# Substitutions in a nanobody against a PTS sugar transporter

The target is a PTS sugar transporter from Actinomycetes.

Target sequence: MSTADAIISGLGGAANIVEIEACITRLRTEVKDGSLVDEAALKAAGAHGVLRSGSVVQVVVGPVADTLAEDIEDLL

Starting nanobody, numbered sequentially along the chain: EVQLVESGGGLVQAGGSLRLSCAASGRTDGILGMGWFRQAPGKERTFVARISWKTGATYYADSVKGRFTISRDNAKNTVYLQMNSLKPEDTAIYYCAALYKISTGRIRLYWGQGTQVTVSS

Structure prediction before any mutation:
């Protein structure tokens, strides 16, 4: 399972994802249902932090954010 | 905005066939691909099939390989799901989804309202 696969799963799967944007060191994501987001799984996938505000979930991944966003794009 | 409208659902006996359609409208220039998910009663929404808008490459869930075929009509911004050899386990609401590239590094998923498929034994 790739890092991108693990992040999609930790966000609640593709069906839970509304939008993903790479912001330098973060993936800024919008999800349908925040209760499906598994913060522990995201940290296990390599996230340094997870910031949640309603349906917006920011996953701090470091300088690989742009690469991860492209990888996720290819898997969706 | 992109709007997706599904059609073609219905009631069919096991072993039968149905063809679903999903038409995309609005700002369709950024669509990277389209696909189908399904949700059975009391279950999570799961992937069924997708097709790349650029390359035409297709991908299927293992449970539908060999029975379902996804195809597209680029002139109409429409994707189709031909469902053959239907089983009661295929009973679900089928949702169309579109992957849209807003800009480099920024993508969005759009969803239709769903169409009911019921397969009786």

All structures and binding effects here come from evaluating computer models of the interface, and none is measured.

## Leucine 99 to lysine, arginine 106 to tyrosine, arginine 108 to threonine

Predicted binding is sharply reduced, and no reliable pose emerges. All three positions lie in the nanobody's CDR3 loop. In the parent, here the starting design, Leu99 rests against the target's Leu76, both arginines form salt bridges with its Glu19, and Arg106 also pairs with Glu21. Losing these charge pairs is one plausible cause.

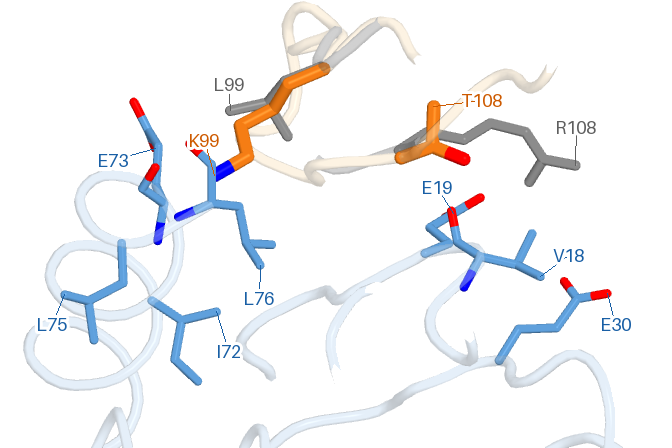
Leucine 99 to lysine and arginine 108 to threonine, overlaid on the parent's pose near target Glu19 and Leu76, with old side chains gray, new ones orange and target residues blue. Only one of the repeated predictions is pictured each time, with dashes for its possible hydrogen bonds; the text counts only contacts that most of the models share.

## Leucine 99 to arginine, arginine 108 to glutamine, leucine 109 to methionine

The modelled interface deteriorates badly, leaving the binding position uncertain. The parent's Leu109 touches the target's Ile17, and methionine keeps that oily character. Charge beside the target's Leu76, or the loss of it beside Glu19, seems likelier to be responsible.

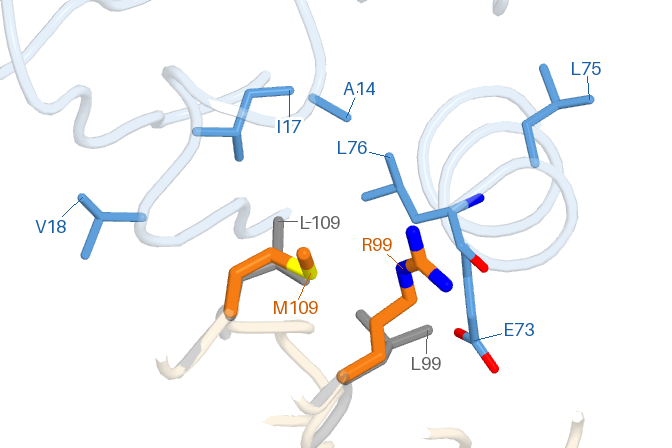
Leucine 99 to arginine and leucine 109 to methionine, overlaid on the parent's pose near target Ile17 and Leu76.

## Isoleucine 107 to valine, arginine 108 to lysine, leucine 109 to glutamate

This candidate is computed to be strongly unfavorable, with no dependable pose. In the parent, Ile107 and Leu109 form backbone hydrogen bonds with Ile20 and Val18 on a target strand. Lysine preserves the charge at 108, but valine shrinks one hydrophobic contact and glutamate puts an acid at another, which may unsettle the pairing.

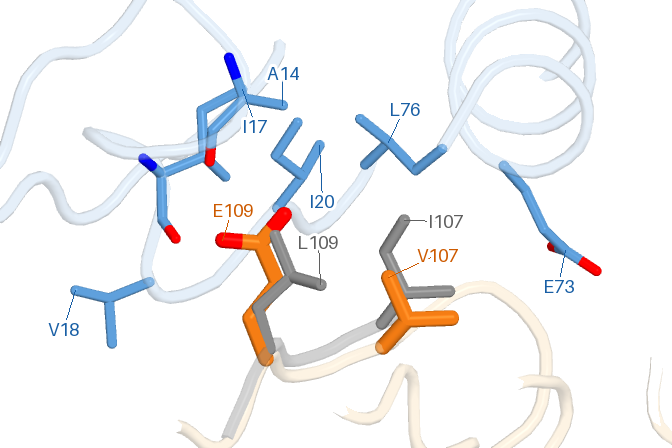
Isoleucine 107 to valine and leucine 109 to glutamate, overlaid on the parent's pose near target Ile17, Val18 and Ile20.

## Arginine 50 to leucine, isoleucine 102 to proline, glycine 105 to serine

Predicted binding drops steeply, and the complex cannot be placed with confidence. The parent's Arg50, in CDR2, donates a hydrogen bond to the backbone of the target's Leu75, which a leucine side chain cannot do. In CDR3, Ile102 only grazes the target's Glu19, and Gly105 bonds backbone to backbone with Ala22. Any of the three substitutions could be at fault.

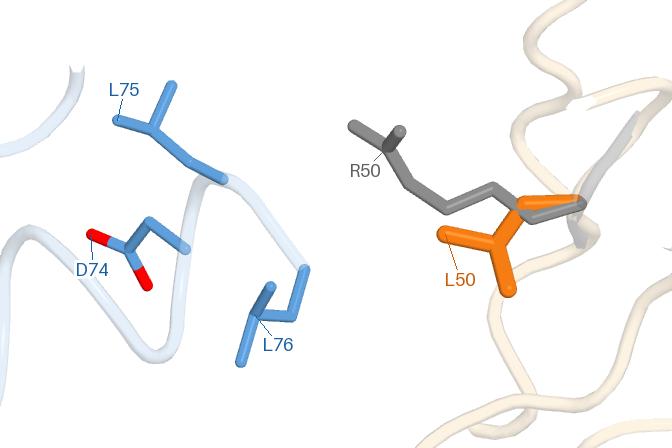
Arginine 50 to leucine, overlaid on the parent's pose near target Leu75 and Leu76.

## Arginine 50 to tyrosine

This substitution alone is computed to be highly unfavorable and gives no trustworthy pose. A rigid, neutral ring is probably a poor stand-in for the flexible, charged chain that reaches the target's Leu75 backbone.

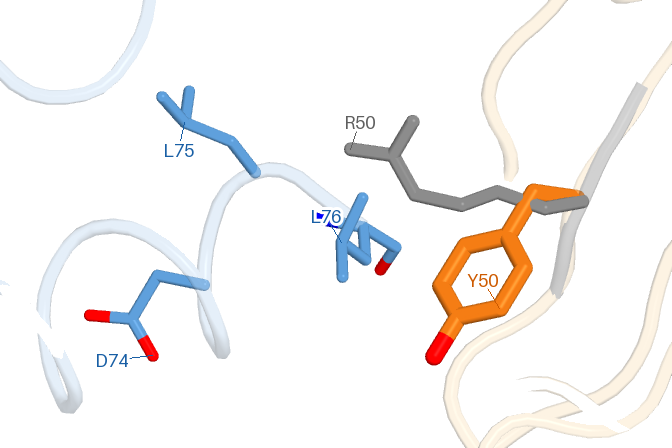
Arginine 50 to tyrosine, overlaid on the parent's pose near target Asp74, Leu75 and Leu76.

## Arginine 50 to lysine

The modelled interface improves, and this candidate becomes the parent. Like arginine, Lys50 hydrogen bonds to the target's Leu75 backbone and lies against Leu76. Flexibility and charge are preserved, but the unchanged contacts do not explain the gain.

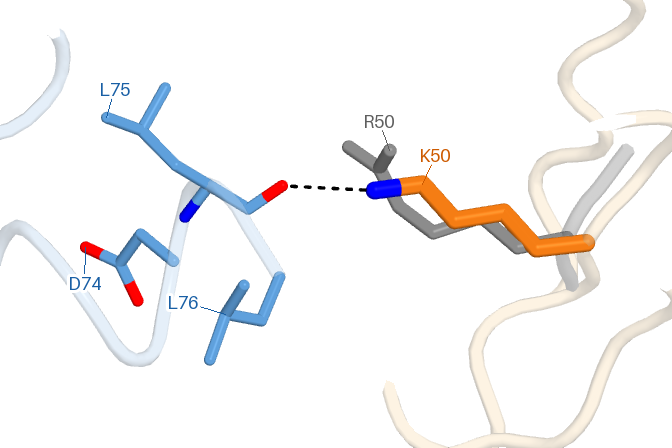
Arginine 50 to lysine, beside target Asp74, Leu75 and Leu76.

## Isoleucine 107 to arginine

Predicted binding is greatly reduced, with no convincing pose. The parent's Ile107 leans on the target's Glu73, so a positive charge might look attractive. But the target's Ile20, Ile72 and Leu76 are also close, and such oily surroundings probably suit a charge poorly.

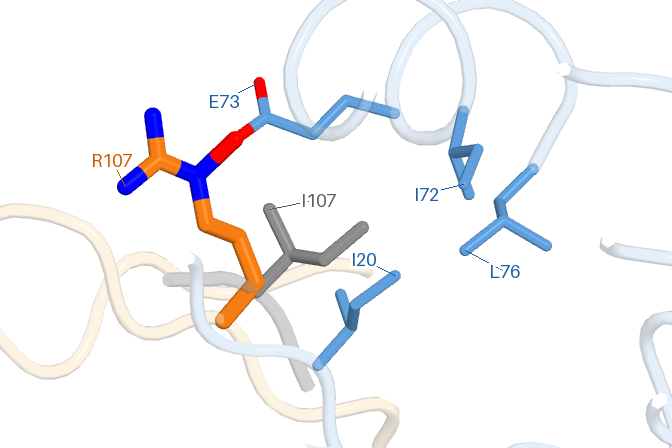
Isoleucine 107 to arginine, with target Ile20, Ile72, Glu73 and Leu76.

## Arginine 108 to leucine

The modelled interface deteriorates severely, and the pose becomes unreliable. Arg108 lies along the target's Val18 and forms a salt bridge with Glu19. Leucine offers only a hydrophobic surface, suggesting that arginine's reach and charge matter here.

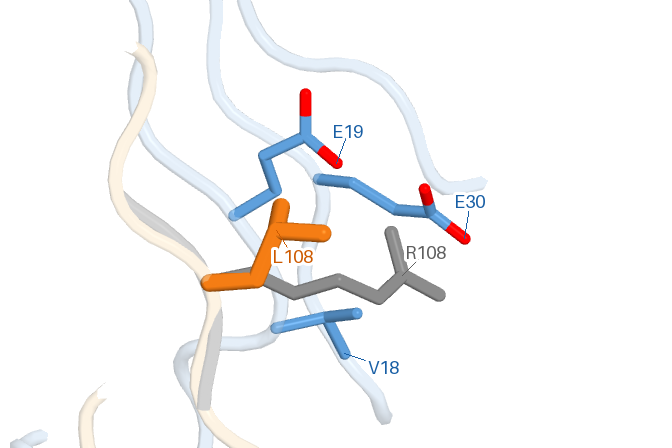
Arginine 108 to leucine, overlaid on the parent's pose near target Val18 and Glu19.

## Glycine 105 to isoleucine, isoleucine 107 to valine, arginine 108 to glutamate

The combination is computed to be very unfavorable and yields no credible pose. Glutamate would face the target's Glu19 with a like charge, probably turning attraction into repulsion. Branched residues at 105 and 107 might also disturb the backbone bonds to the target's Ala22 and Ile20.

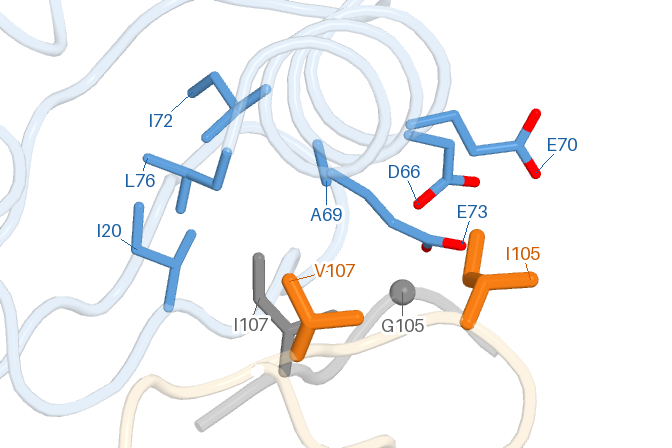
Glycine 105 to isoleucine and isoleucine 107 to valine, overlaid on the parent's pose near target Ile20, Ala69 and Glu73.

## Serine 52 to lysine, glycine 105 to histidine, leucine 109 to phenylalanine

Predicted binding is improved, and all three substitutions carry forward. Where Ser52 in CDR2 has no lasting contact, lysine hydrogen bonds to the backbone of the target's Asp74 and Leu76. His105 keeps the bond to Ala22 while reaching the target helix at Asp66, Ala69 and Glu70, hydrogen bonding to the last. Phe109 retains the Ile17 and Val18 contacts and adds Leu76. Each extends the interface, so none can take sole credit.

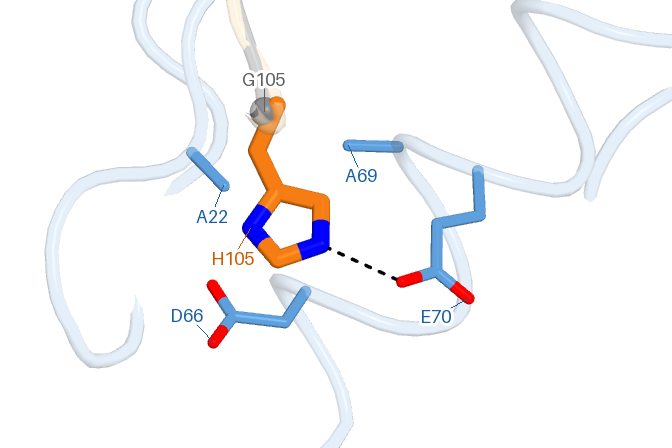
Glycine 105 to histidine, beside target Ala22, Asp66, Ala69 and Glu70.

## Lysine 50 to proline, isoleucine 102 to valine, arginine 106 to leucine

The modelled interface deteriorates sharply, without a dependable pose. Proline cannot supply Lys50's hydrogen bond to the target's Leu75, and leucine cannot form Arg106's salt bridges with Glu19 and Glu21. These losses probably outweigh trimming the marginal Ile102.

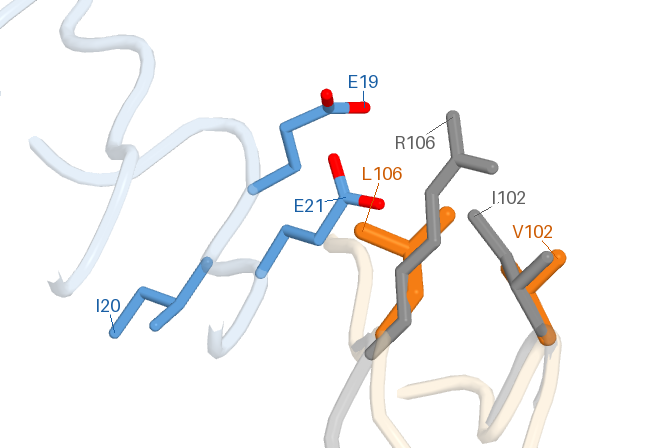
Arginine 106 to leucine and isoleucine 102 to valine, with target Glu19, Ile20 and Glu21.

## Lysine 50 to arginine, lysine 52 to leucine, phenylalanine 109 to leucine

Predicted binding falls far below the parent's. Arg50 now only brushes the target's last three residues, Leu52 makes no persistent contact, and Leu109 falls short of Leu76. The nanobody's Phe37 and His105 also lose contacts, though Ile102 settles against the target's Glu19. A looser hold on the end of the target chain may explain the decline.

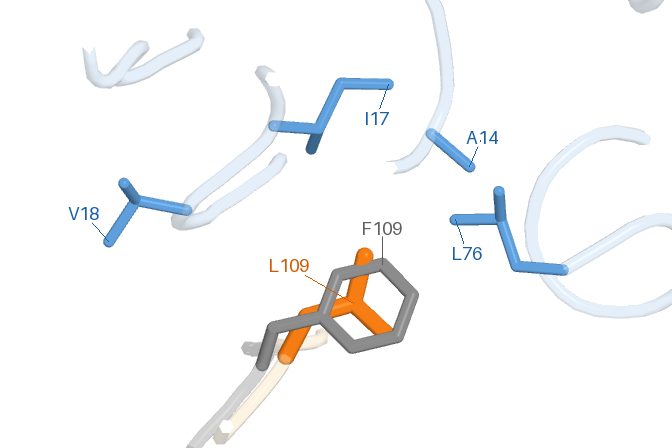
Phenylalanine 109 to leucine, with target Ile17, Val18 and Leu76.

## Glycine 33 to threonine, lysine 101 to arginine, isoleucine 107 to phenylalanine

This trio is computed to be favorable and gives the new parent. In CDR1, Thr33 touches the target's Leu76 and hydrogen bonds to its backbone, where glycine has no stable contact. Arg101 preserves lysine's salt bridge with Glu73. Phe107 keeps the backbone bond and spreads across the target's Ile20, Ala69, Ile72, Glu73 and Leu76, while His105 gives up Ala69. Fuller packing plausibly helps, though the three effects cannot be separated.

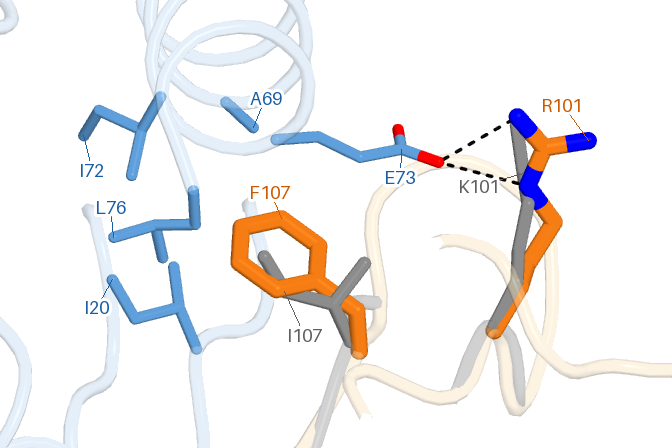
Isoleucine 107 to phenylalanine and lysine 101 to arginine, with target Ile20, Ile72, Glu73 and Leu76.

## Phenylalanine 107 to glycine

Without the ring, predicted binding is much reduced. Gly107 still bonds to the target's Ile20 backbone and adds a hydrogen bond to Glu73, but the packing vanishes. The nanobody's Leu99 picks up Glu73 while Lys50 slips off Leu76. Backbone bonds apparently cannot make up for leaving this hydrophobic patch unfilled.

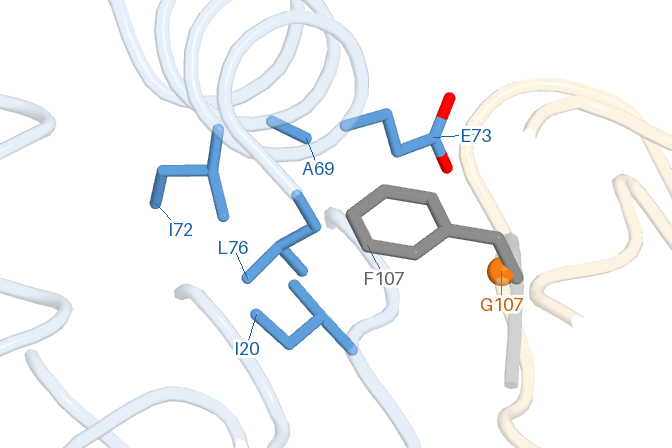
Phenylalanine 107 to glycine, with target Ile20, Ala69, Ile72, Glu73 and Leu76.

## Leucine 99 to phenylalanine, arginine 106 to glycine, phenylalanine 107 to histidine

The modelled interface deteriorates markedly. Phe99 adds the target's Glu73 to its Leu76 contact, but Gly106 forfeits both salt bridges. His107 hydrogen bonds to Glu73 and gives up packing against the hydrophobic residues. His105 regains the target's Ala69, while Lys50 loses Leu76. The missing charge pairs and packing probably outweigh the additions.

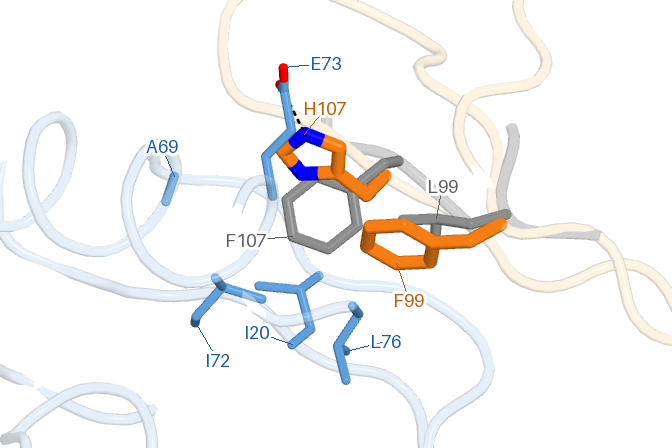
Phenylalanine 107 to histidine and leucine 99 to phenylalanine, with target Ile20, Glu73 and Leu76.

## Leucine 32 to valine, phenylalanine 107 to tryptophan, phenylalanine 109 to leucine

These substitutions are computed to be heavily unfavorable. In CDR1, Val32 scarcely reaches the target's Glu73, which leucine packs against. Trp107 extends to Ile17 and hydrogen bonds to the Ala69 backbone, while Leu109 keeps phenylalanine's contacts. Lys50 and Leu99 gain contacts, but Thr33 loses the target's Leu76 and Phe37 loses Ala15. The larger ring may shift the nanobody, although the contacts leave the cause unsettled.

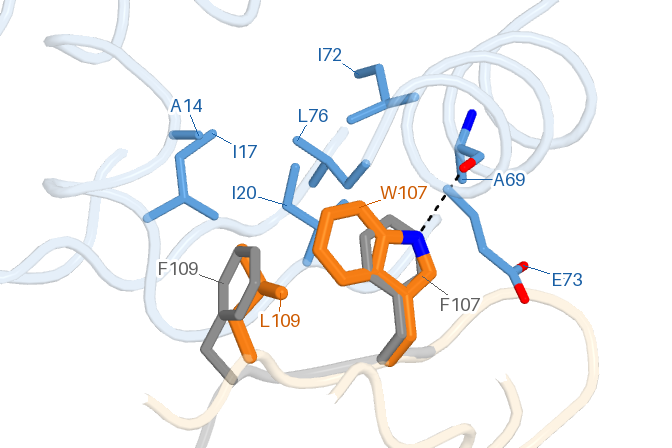
Phenylalanine 107 to tryptophan and phenylalanine 109 to leucine, with target Ile17, Ile20, Ala69 and Leu76.

## What this target wants from a binder

The best design carries Thr33, Lys50, Lys52, Arg101, His105, Phe107 and Phe109. Its interface is confidently modelled, and its predicted binding is far better than the starting nanobody's.

Final sequence: EVQLVESGGGLVQAGGSLRLSCAASGRTDGILTMGWFRQAPGKERTFVAKIKWKTGATYYADSVKGRFTISRDNAKNTVYLQMNSLKPEDTAIYYCAALYRISTHRFRFYWGQGTQVTVSS

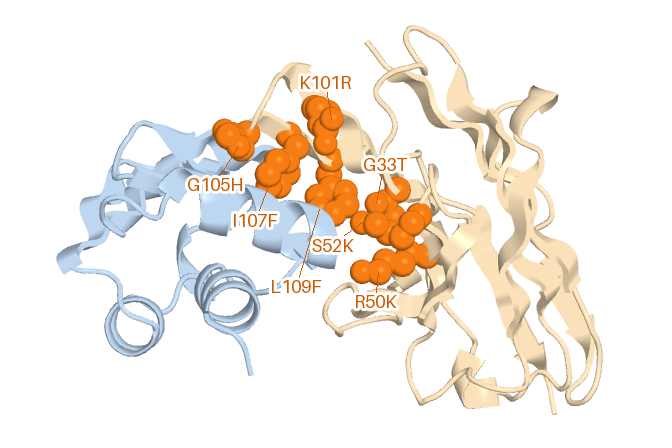
The final complex, with the target pale blue, the nanobody pale orange and the substituted side chains as orange spheres.

The predictions favor a CDR3 whose backbone at 105, 107 and 109 pairs with the target's Ala22, Ile20 and Val18. Phenylalanine suits the hydrophobic patch at 107, with Leu99 and Phe109 packing against the target's Leu76. Arginines at 106 and 108 meet the target's Glu19 and Glu21, Arg101 meets Glu73, and His105 reaches Glu70.

They also favor hydrogen bond donors around the end of the target chain: Thr33, Lys52 and lysine rather than arginine at 50. Framework residues Phe37, Arg45 and Trp111, never varied, cover the target's Ala15.

The clearest things to avoid, each unfavorable on its own in the models, are tyrosine at 50, arginine or glycine at 107, and leucine at 108. Charges at 99 or 109 and removal of Arg106 also look risky, though they appear only alongside other substitutions.